Target, a DUF3168 domain-containing protein from an Omnitrophica bacterium: MSDSSDVDAAVVTKLSGDATLMALMTDGVFMDISASGETKFVIVSQMAHEDDYVFDGRVWETFTYLIKAVDRSTSGATVKTAAARIDTLLQDVALTITGYGHLLTRRTERVRYTEVDSVDQDIRWQHRGGMYQVVVAPTS

Starting antibody Fv (heavy chain H: and light chain L:, each numbered sequentially; target residues are unprefixed): VH: DVQLQESGPGLVKPSQSLSLTCTVTGYSITRRGRWNWIRQFPGNELEWMGYIDSSGSTLYNPSLKSRISITRDTSKNQFFLQLNPVTTEDTATYYCARTNPLIPIFQYWGQGTLVTVSA VL: DIKMTQSPSLMSASPGEKVTMTCSASSSVSYVYWYQQKPRSSPKPWIYLTYRLASGVPARFSGSGSGTSYSLTISSMEAEDAATYYCQQARNNLLTFGAGTKLEIK

Predicted starting complex, target first:
Amino acid sequence: MSDSSDVDAAVVTKLSGDATLMALMTDGVFMDISASGETKFVIVSQMAHEDDYVFDGRVWETFTYLIKAVDRSTSGATVKTAAARIDTLLQDVALTITGYGHLLTRRTERVRYTEVDSVDQDIRWQHRGGMYQVVVAPTS
Amino acid sequence: DVQLQESGPGLVKPSQSLSLTCTVTGYSITRRGRWNWIRQFPGNELEWMGYIDSSGSTLYNPSLKSRISITRDTSKNQFFLQLNPVTTEDTATYYCARTNPLIPIFQYWGQGTLVTVSA
Amino acid sequence: DIKMTQSPSLMSASPGEKVTMTCSASSSVSYVYWYQQKPRSSPKPWIYLTYRLASGVPARFSGSGSGTSYSLTISSMEAEDAATYYCQQARNNLLTFGAGTKLEIK
Repeated sequence: MSDSSDVDAAVVTKLSGDATLMALMTDGVFMDISASGETKFVIVSQMAHEDDYVFDGRVWETFTYLIKAVDRSTSGATVKTAAARIDTLLQDVALTITGYGHLLTRRTERVRYTEVDSVDQDIRWQHRGGMYQVVVAPTS
Repeated sequence: DVQLQESGPGLVKPSQSLSLTCTVTGYSITRRGRWNWIRQFPGNELEWMGYIDSSGSTLYNPSLKSRISITRDTSKNQFFLQLNPVTTEDTATYYCARTNPLIPIFQYWGQGTLVTVSA
Repeated sequence: DIKMTQSPSLMSASPGEKVTMTCSASSSVSYVYWYQQKPRSSPKPWIYLTYRLASGVPARFSGSGSGTSYSLTISSMEAEDAATYYCQQARNNLLTFGAGTKLEIK
């Protein structure tokens, strides 16, 4: 049974290994949810995993990720720069993935919004990033 | 196992409508993919005409936009080309073909059907 | 609208010869796709994402290029490779094909 955790790991490793991105998002890269107390970080969330059969039964697997920079700030400047860096690191860039050959990574949507904190209405969370699709083929 | 087959009249008169059917077997047209029409002129030039995707949304070659319509019948697993009006310059072999939405290679083609536009 | 120009339009090669044909785009594209077509048959997917071989394509084929300049290479010509080869691009959801290179065996 294929396990998508290797694709998740490749995405997280690509982002967390970049010094420029980590200087902007100093708390690091997290799957789904950050730990308590973080204020500058990247969230990676797998939203979908789909198989496609192509050519004589060859399988292409498509993973859809929401990837966004998050900053506790009234300004979107930092997340704007971080989101641009995330795009540079992923769009049309090869990934090394255990158990898979990487075919393509493409941003299919942009994501941008300001969140008012649910407890303290004076706190703002800036969110900026995109939906990224990662296409892979299992190694045989 | 995925097969596409074109059908329709091989002869159409100028100023009339060209209508073709692509019947798909072995794969649902509502699953991931784009379902295309492509034509090949007598000089062997290929032209992408447009597609209908798995959700029923269409995209057409701008050169044909005023004359082309692509529709589908999901219960029959078929999609359709209508080109109206036609001239003798629309004489070609017409293919239906499938692409992946992200990697747009035409991975499956029908056998093609020759349509001659002649008085 | 991106025009794809293939060169040469016609070429011949003897068995065992290295064959290279080119495809030029009128402006930069990210990837090129190649098809092989034999007489009275539909085109077959041959190379995708510039350099990846479709299923069943012999390893003697390769693709390369970037930007506006792309090529298909056969390391050692075989008789079965005689066909017309088309390149294709898909930037901005507008798909256009080159006019083809007809490859004949000597």

Every structure and binding verdict here comes from prediction rather than measurement.

## Candidate 1

H:R32 forms a salt bridge with E50 and touches T62, while H:I103 packs against W60, L103, L104 and V135. L:Y48 touches F55 and W60 and hydrogen-bonds to R58, and L:L49 rests on L103. Are H:R32S, H:I103M, L:Y48F and L:L49F together predicted to weaken binding?

Result: Yes, greatly, and no reliable complex emerges. Losing the charge and hydroxyl or reshaping the hydrophobic contacts could each be responsible.

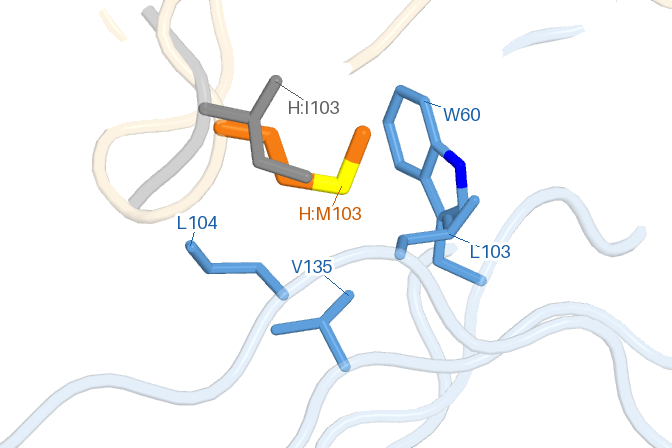
H:I103M beside W60, L103, L104 and V135, with the old side chain gray, the new one orange and target residues blue. In every panel, a dashed line is a polar contact in that particular model; the discussion ignores those that don't recur across predictions.

## Candidate 2

L:L49, in CDR-L2, packs against L103. L:L49S: keep or toss?

Result: Toss; predicted binding worsens sharply, leaving the placement uncertain. Serine is probably too small and polar to cover the target's leucine.

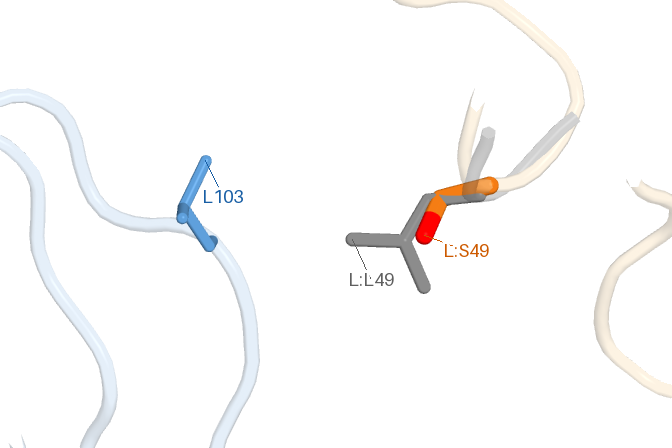
L:L49S near L103, overlaid on the earlier pose.

## Candidate 3

L:Y48 contacts F55, W60 and R58, while L:R52 touches L103 and hydrogen-bonds to the H102 backbone. Is the L:Y48E, L:R52N variant predicted to bind more strongly?

Result: No, far more weakly, with no dependable pose. Glutamate likely suits the aromatic neighbours poorly, and asparagine may fall short of H102.

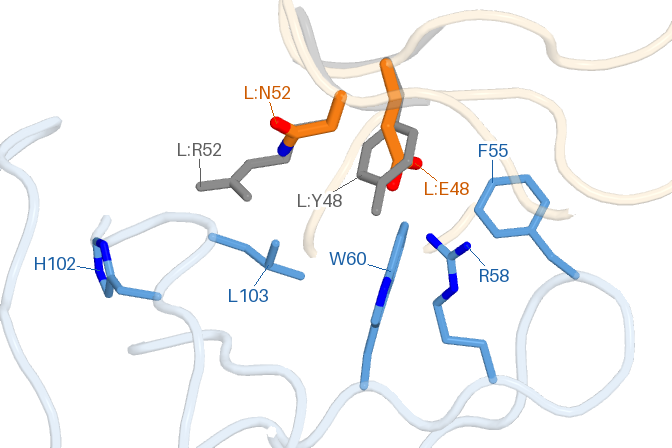
L:Y48E and L:R52N near F55, R58, W60, H102 and L103, overlaid on the earlier pose.

## Candidate 4

H:L102, in CDR-H3, lies against Q133. Following H:L102Q, how does binding compare with the current lead?

Result: It is predicted to be comparable. Glutamine touches T62, Q133 and V135 and hydrogen-bonds to Q133, suggesting that this partly polar spot accepts either chemistry. The mutation is not kept.

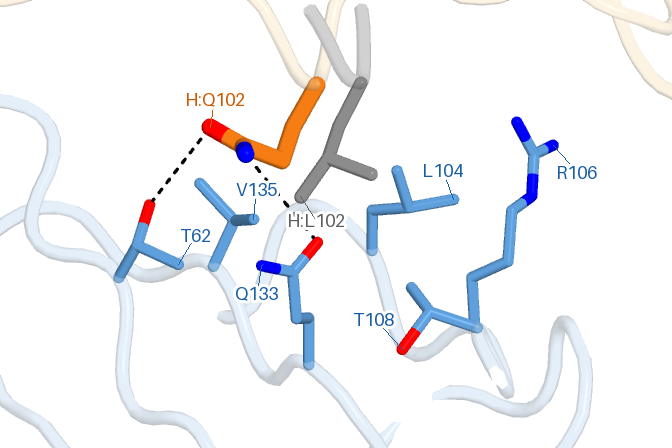
H:L102Q with T62, Q133 and V135 among its neighbours.

## Candidate 5

L:S55, in CDR-L2, touches F55. Does L:S55A leave predicted binding increased, decreased or unchanged?

Result: About unchanged. Alanine still touches F55, so the hydroxyl seems dispensable. The current lead stays.

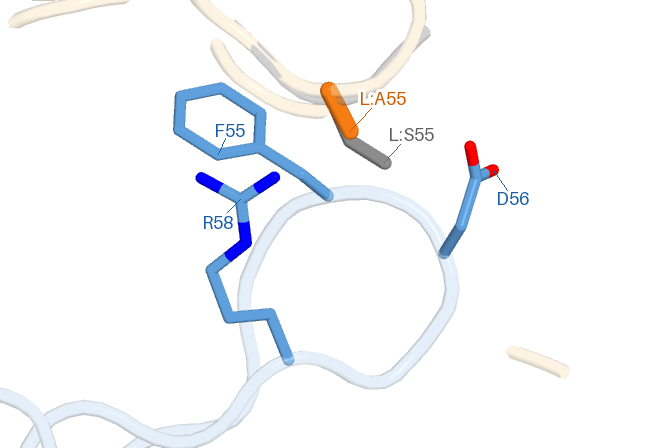
L:S55A near F55, D56 and R58.

## Candidate 6

H:L59, in CDR-H2, makes no consistent target contact. What is H:L59K likely to do to binding?

Result: Likely nothing. Lysine also finds no partner, which presumably makes its charge irrelevant, and it is not adopted.

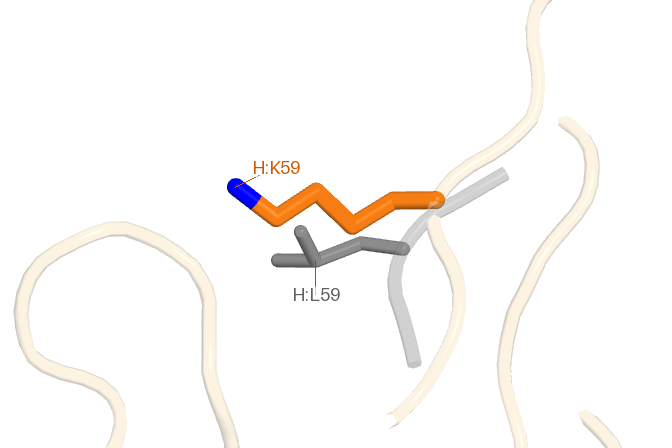
H:L59K, with no target residue close enough to show.

## Candidate 7

H:R98 pairs with D52, and H:Q107 touches V54 and F55. L:Y31 hydrogen-bonds to D92 and packs against it and L104, while L:Y48 meets F55, W60 and R58. Would H:R98G, H:Q107L, L:Y31L and L:Y48A make a weaker binder?

Result: Yes, much weaker by prediction, with no trustworthy pose. A salt bridge and both tyrosine rings disappear together, so the cause cannot be singled out.

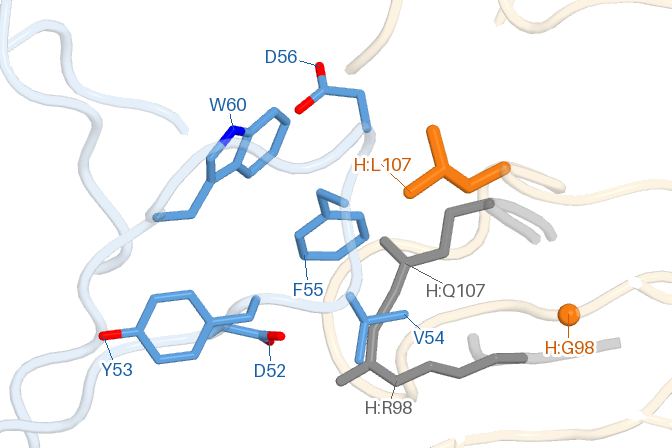
H:Q107L and H:R98G near D52, V54, F55 and W60.

## Candidate 8

H:N100, in CDR-H3, hydrogen-bonds to D52 and touches W60. H:N100H: keep or toss?

Result: Keep; predicted binding improves, making this the current lead. Histidine retains the hydrogen bond and packs against D52, W60 and V135, so its ring probably fills the site better while remaining polar. Nearby, H:R32 gains a salt bridge to D52, while H:Y27 and H:R98 lose their bonds to that residue.

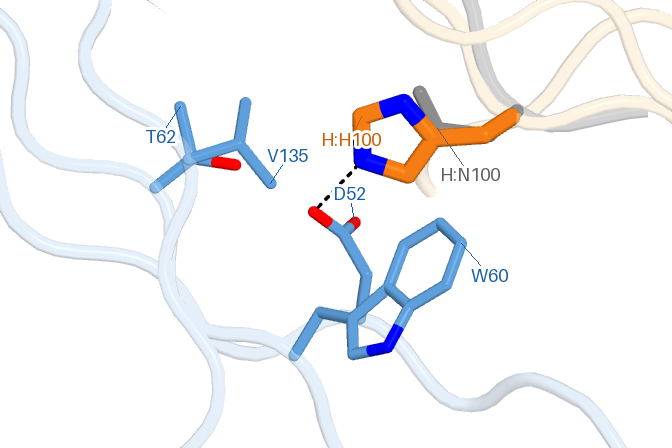
H:N100H among D52, W60, T62 and V135.

## Candidate 9

In the current lead, H:Y27 rests on Y53, and L:Y31 touches D92 and L104, hydrogen-bonding to D92. Is the H:Y27E, L:Y31W variant predicted to bind more strongly?

Result: No, it appears comparable and is set aside. Glutamate only grazes Y53, and tryptophan keeps the packing without the hydrogen bond. A new bond from H:R31 to the D51 backbone may compensate.

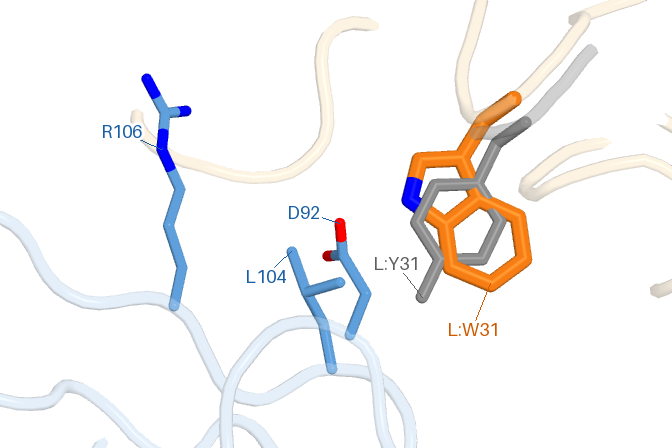
L:Y31W beside D92, L104 and R106.

## Candidate 10

H:Q107 packs against V54 and F55, while L:L53 has no stable contact in the current lead. How does the binder compare after H:Q107M and L:L53Y?

Result: It is predicted to bind better, and both mutations carry forward. Methionine keeps the same partners and plausibly suits their nonpolar surfaces better. L:Y53 bonds to R58 through its backbone, L:S30 gains a hydrogen bond to D92, and L:S55 moves from F55 to D56. Neither mutation can be credited separately.

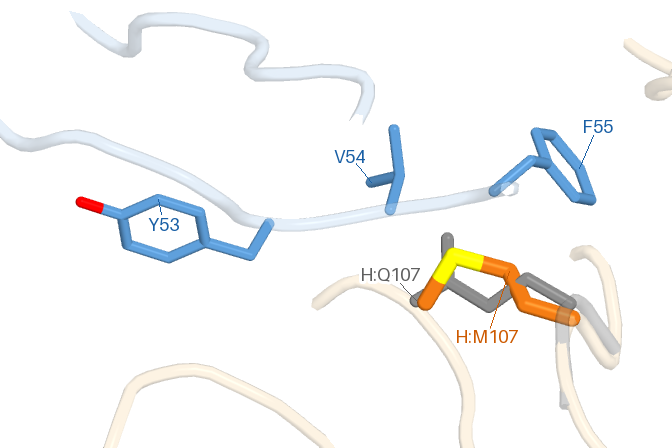
H:Q107M next to Y53, V54 and F55.

## Candidate 11

H:R98 now hydrogen-bonds to the Y53 backbone, and L:S30 to D92. L:Y48 retains F55, W60 and R58, and L:S55 touches D56. With H:R98I, L:S30K, L:Y48E and L:S55Y, is predicted binding increased, decreased or unchanged?

Result: Greatly decreased, and the binder shifts. H:I98 packs against F55 and L:K30 forms a salt bridge with D92, but L:E48 merely brushes L103 and L:Y55 scarcely reaches R58. H:R32 also loses E50 and T62. The new contacts apparently cannot replace the original anchoring.

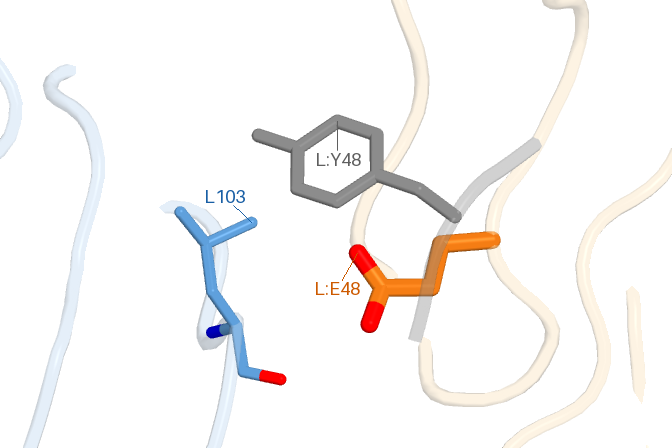
L:Y48E near L103, with the old binder overlaid on the new pose.

## Candidate 12

H:R32 forms salt bridges with E50 and D52 and hydrogen-bonds to T62, while L:Y48 holds F55, W60 and R58. What are H:R32P and L:Y48D likely to do to binding?

Result: Likely diminish it severely; no convincing complex is found. Proline removes a positive charge and may distort CDR-H1, while aspartate cannot supply aromatic packing.

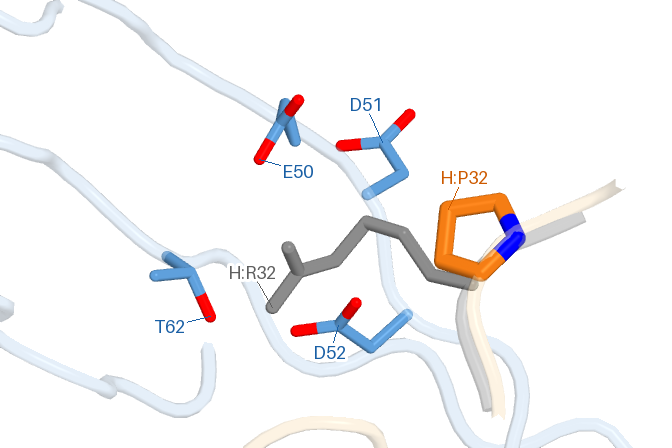
H:R32P near E50, D52 and T62, overlaid on the earlier pose.

## Candidate 13

H:R32 engages E50, D52 and T62, and H:Y108 hydrogen-bonds to the V54 backbone. H:P101 and L:Y51 have no regular contacts. Do H:R32G, H:P101R, H:Y108F and L:Y51S weaken binding?

Result: No, predicted binding is stronger, and this becomes the current lead. H:G32 and L:S51 make no lasting contact, but H:R101 forms a salt bridge with E50 and hydrogen-bonds to Q133. H:F108 packs against V54. H:Y27 and H:R98 regain their bonds to D52, while H:H100 loses its own. The acidic patch seems to accept arginine from another loop, though no mutation here is tested alone.

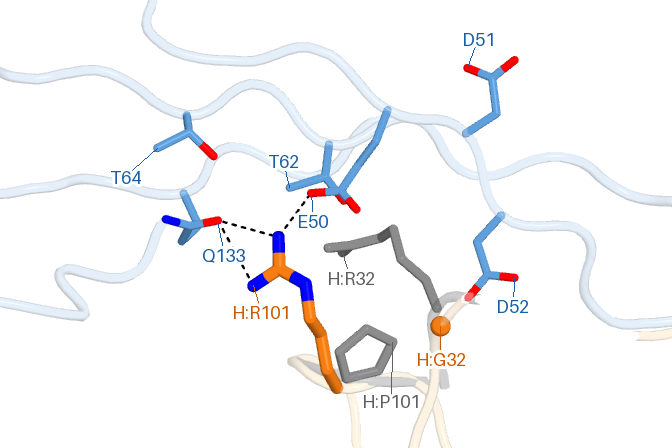
H:R32G and H:P101R around E50, D52, T62 and Q133.

## Candidate 14

L:Y31 contacts D92 and L104, and L:Y48 contacts F55, W60 and R58. L:L49 touches L103, and L:S55 touches D56. L:Y31H, L:Y48F, L:L49V and L:S55D: keep or toss?

Result: Toss; predicted binding falls steeply, with no credible pose. Possible causes include the missing hydroxyls, valine's shorter reach and repulsion between L:D55 and D56.

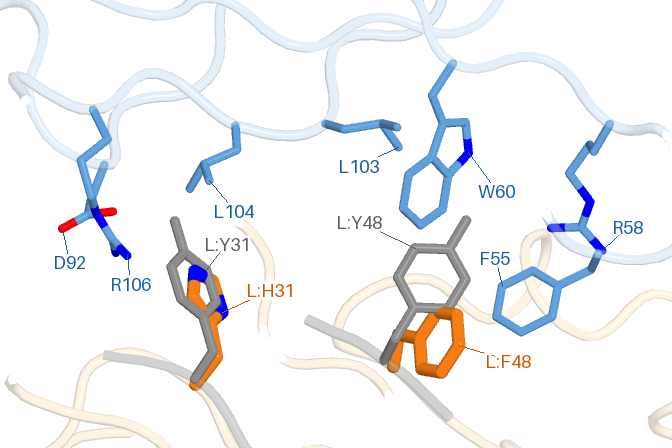
L:Y31H and L:Y48F near F55, R58, W60, D92 and L104, overlaid on the earlier pose.

## Candidate 15

H:Y27 hydrogen-bonds to D52, and L:S30 lightly touches D92 and R106. L:Y48 still meets F55, W60 and R58, with L:L49 on L103. Are H:Y27I, L:S30G, L:Y48F and L:L49F predicted to strengthen binding?

Result: No, it appears far weaker, and the pose is unresolved. Candidate 1 shares both phenylalanine mutations, which casts suspicion on the lost bond to R58 or crowding at L103 without proving either.

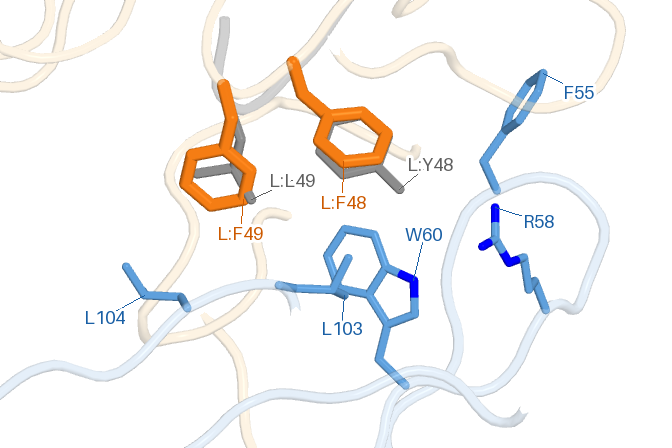
L:Y48F and L:L49F near F55, R58, W60, L103 and L104.

## Candidate 16

L:A54, in CDR-L2, packs against F55. Following L:A54L, how does binding compare with the current lead?

Result: It is predicted to be much worse. Leucine still touches F55, but H:I105 loses F55, H:R31 loses Y53, and L:Y53 loses its backbone bond to R58. The larger side chain probably pushes its neighbours away from the target.

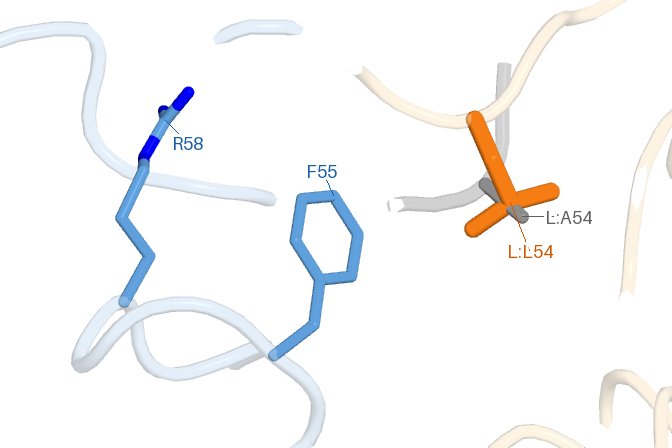
L:A54L beside F55 and R58.

## What the target wants

The best design is candidate 13, predicted to bind far better than the start. It carries H:R32G, H:N100H, H:P101R, H:Q107M, H:Y108F, L:Y51S and L:L53Y.

Final sequence: VH: DVQLQESGPGLVKPSQSLSLTCTVTGYSITRGGRWNWIRQFPGNELEWMGYIDSSGSTLYNPSLKSRISITRDTSKNQFFLQLNPVTTEDTATYYCARTHRLIPIFMFWGQGTLVTVSA VL: DIKMTQSPSLMSASPGEKVTMTCSASSSVSYVYWYQQKPRSSPKPWIYLTSRYASGVPARFSGSGSGTSYSLTISSMEAEDAATYYCQQARNNLLTFGAGTKLEIK

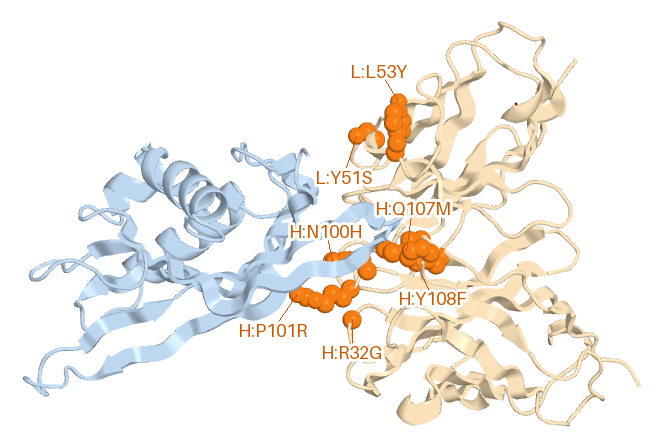
The final complex, with the target pale blue, the binder pale orange and side chains that differ from the start as orange spheres.

The predictions favor close hydrophobic packing over the target's strands. H:I103 covers W60, L103, L104 and V135, with histidine at H:100 adding a ring against W60 and V135. H:I105, H:M107, L:P45, L:Y48 and L:A54 surround F55, while H:F108 meets V54.

They also favor polar partners around that core: arginines at H:98 and H:101 for D52 and E50, L:R52 for the H102 backbone, and an aromatic at L:31 beside D92 and L104. H:L102Q, H:L59K and L:S55A appear neutral.

The clearest things to avoid are a small polar residue in place of L:L49 and added bulk at L:A54, each strongly disfavored alone. Keeping tyrosine at L:48 also looks prudent: every candidate replacing it is predicted to bind far worse, although each carries other mutations too.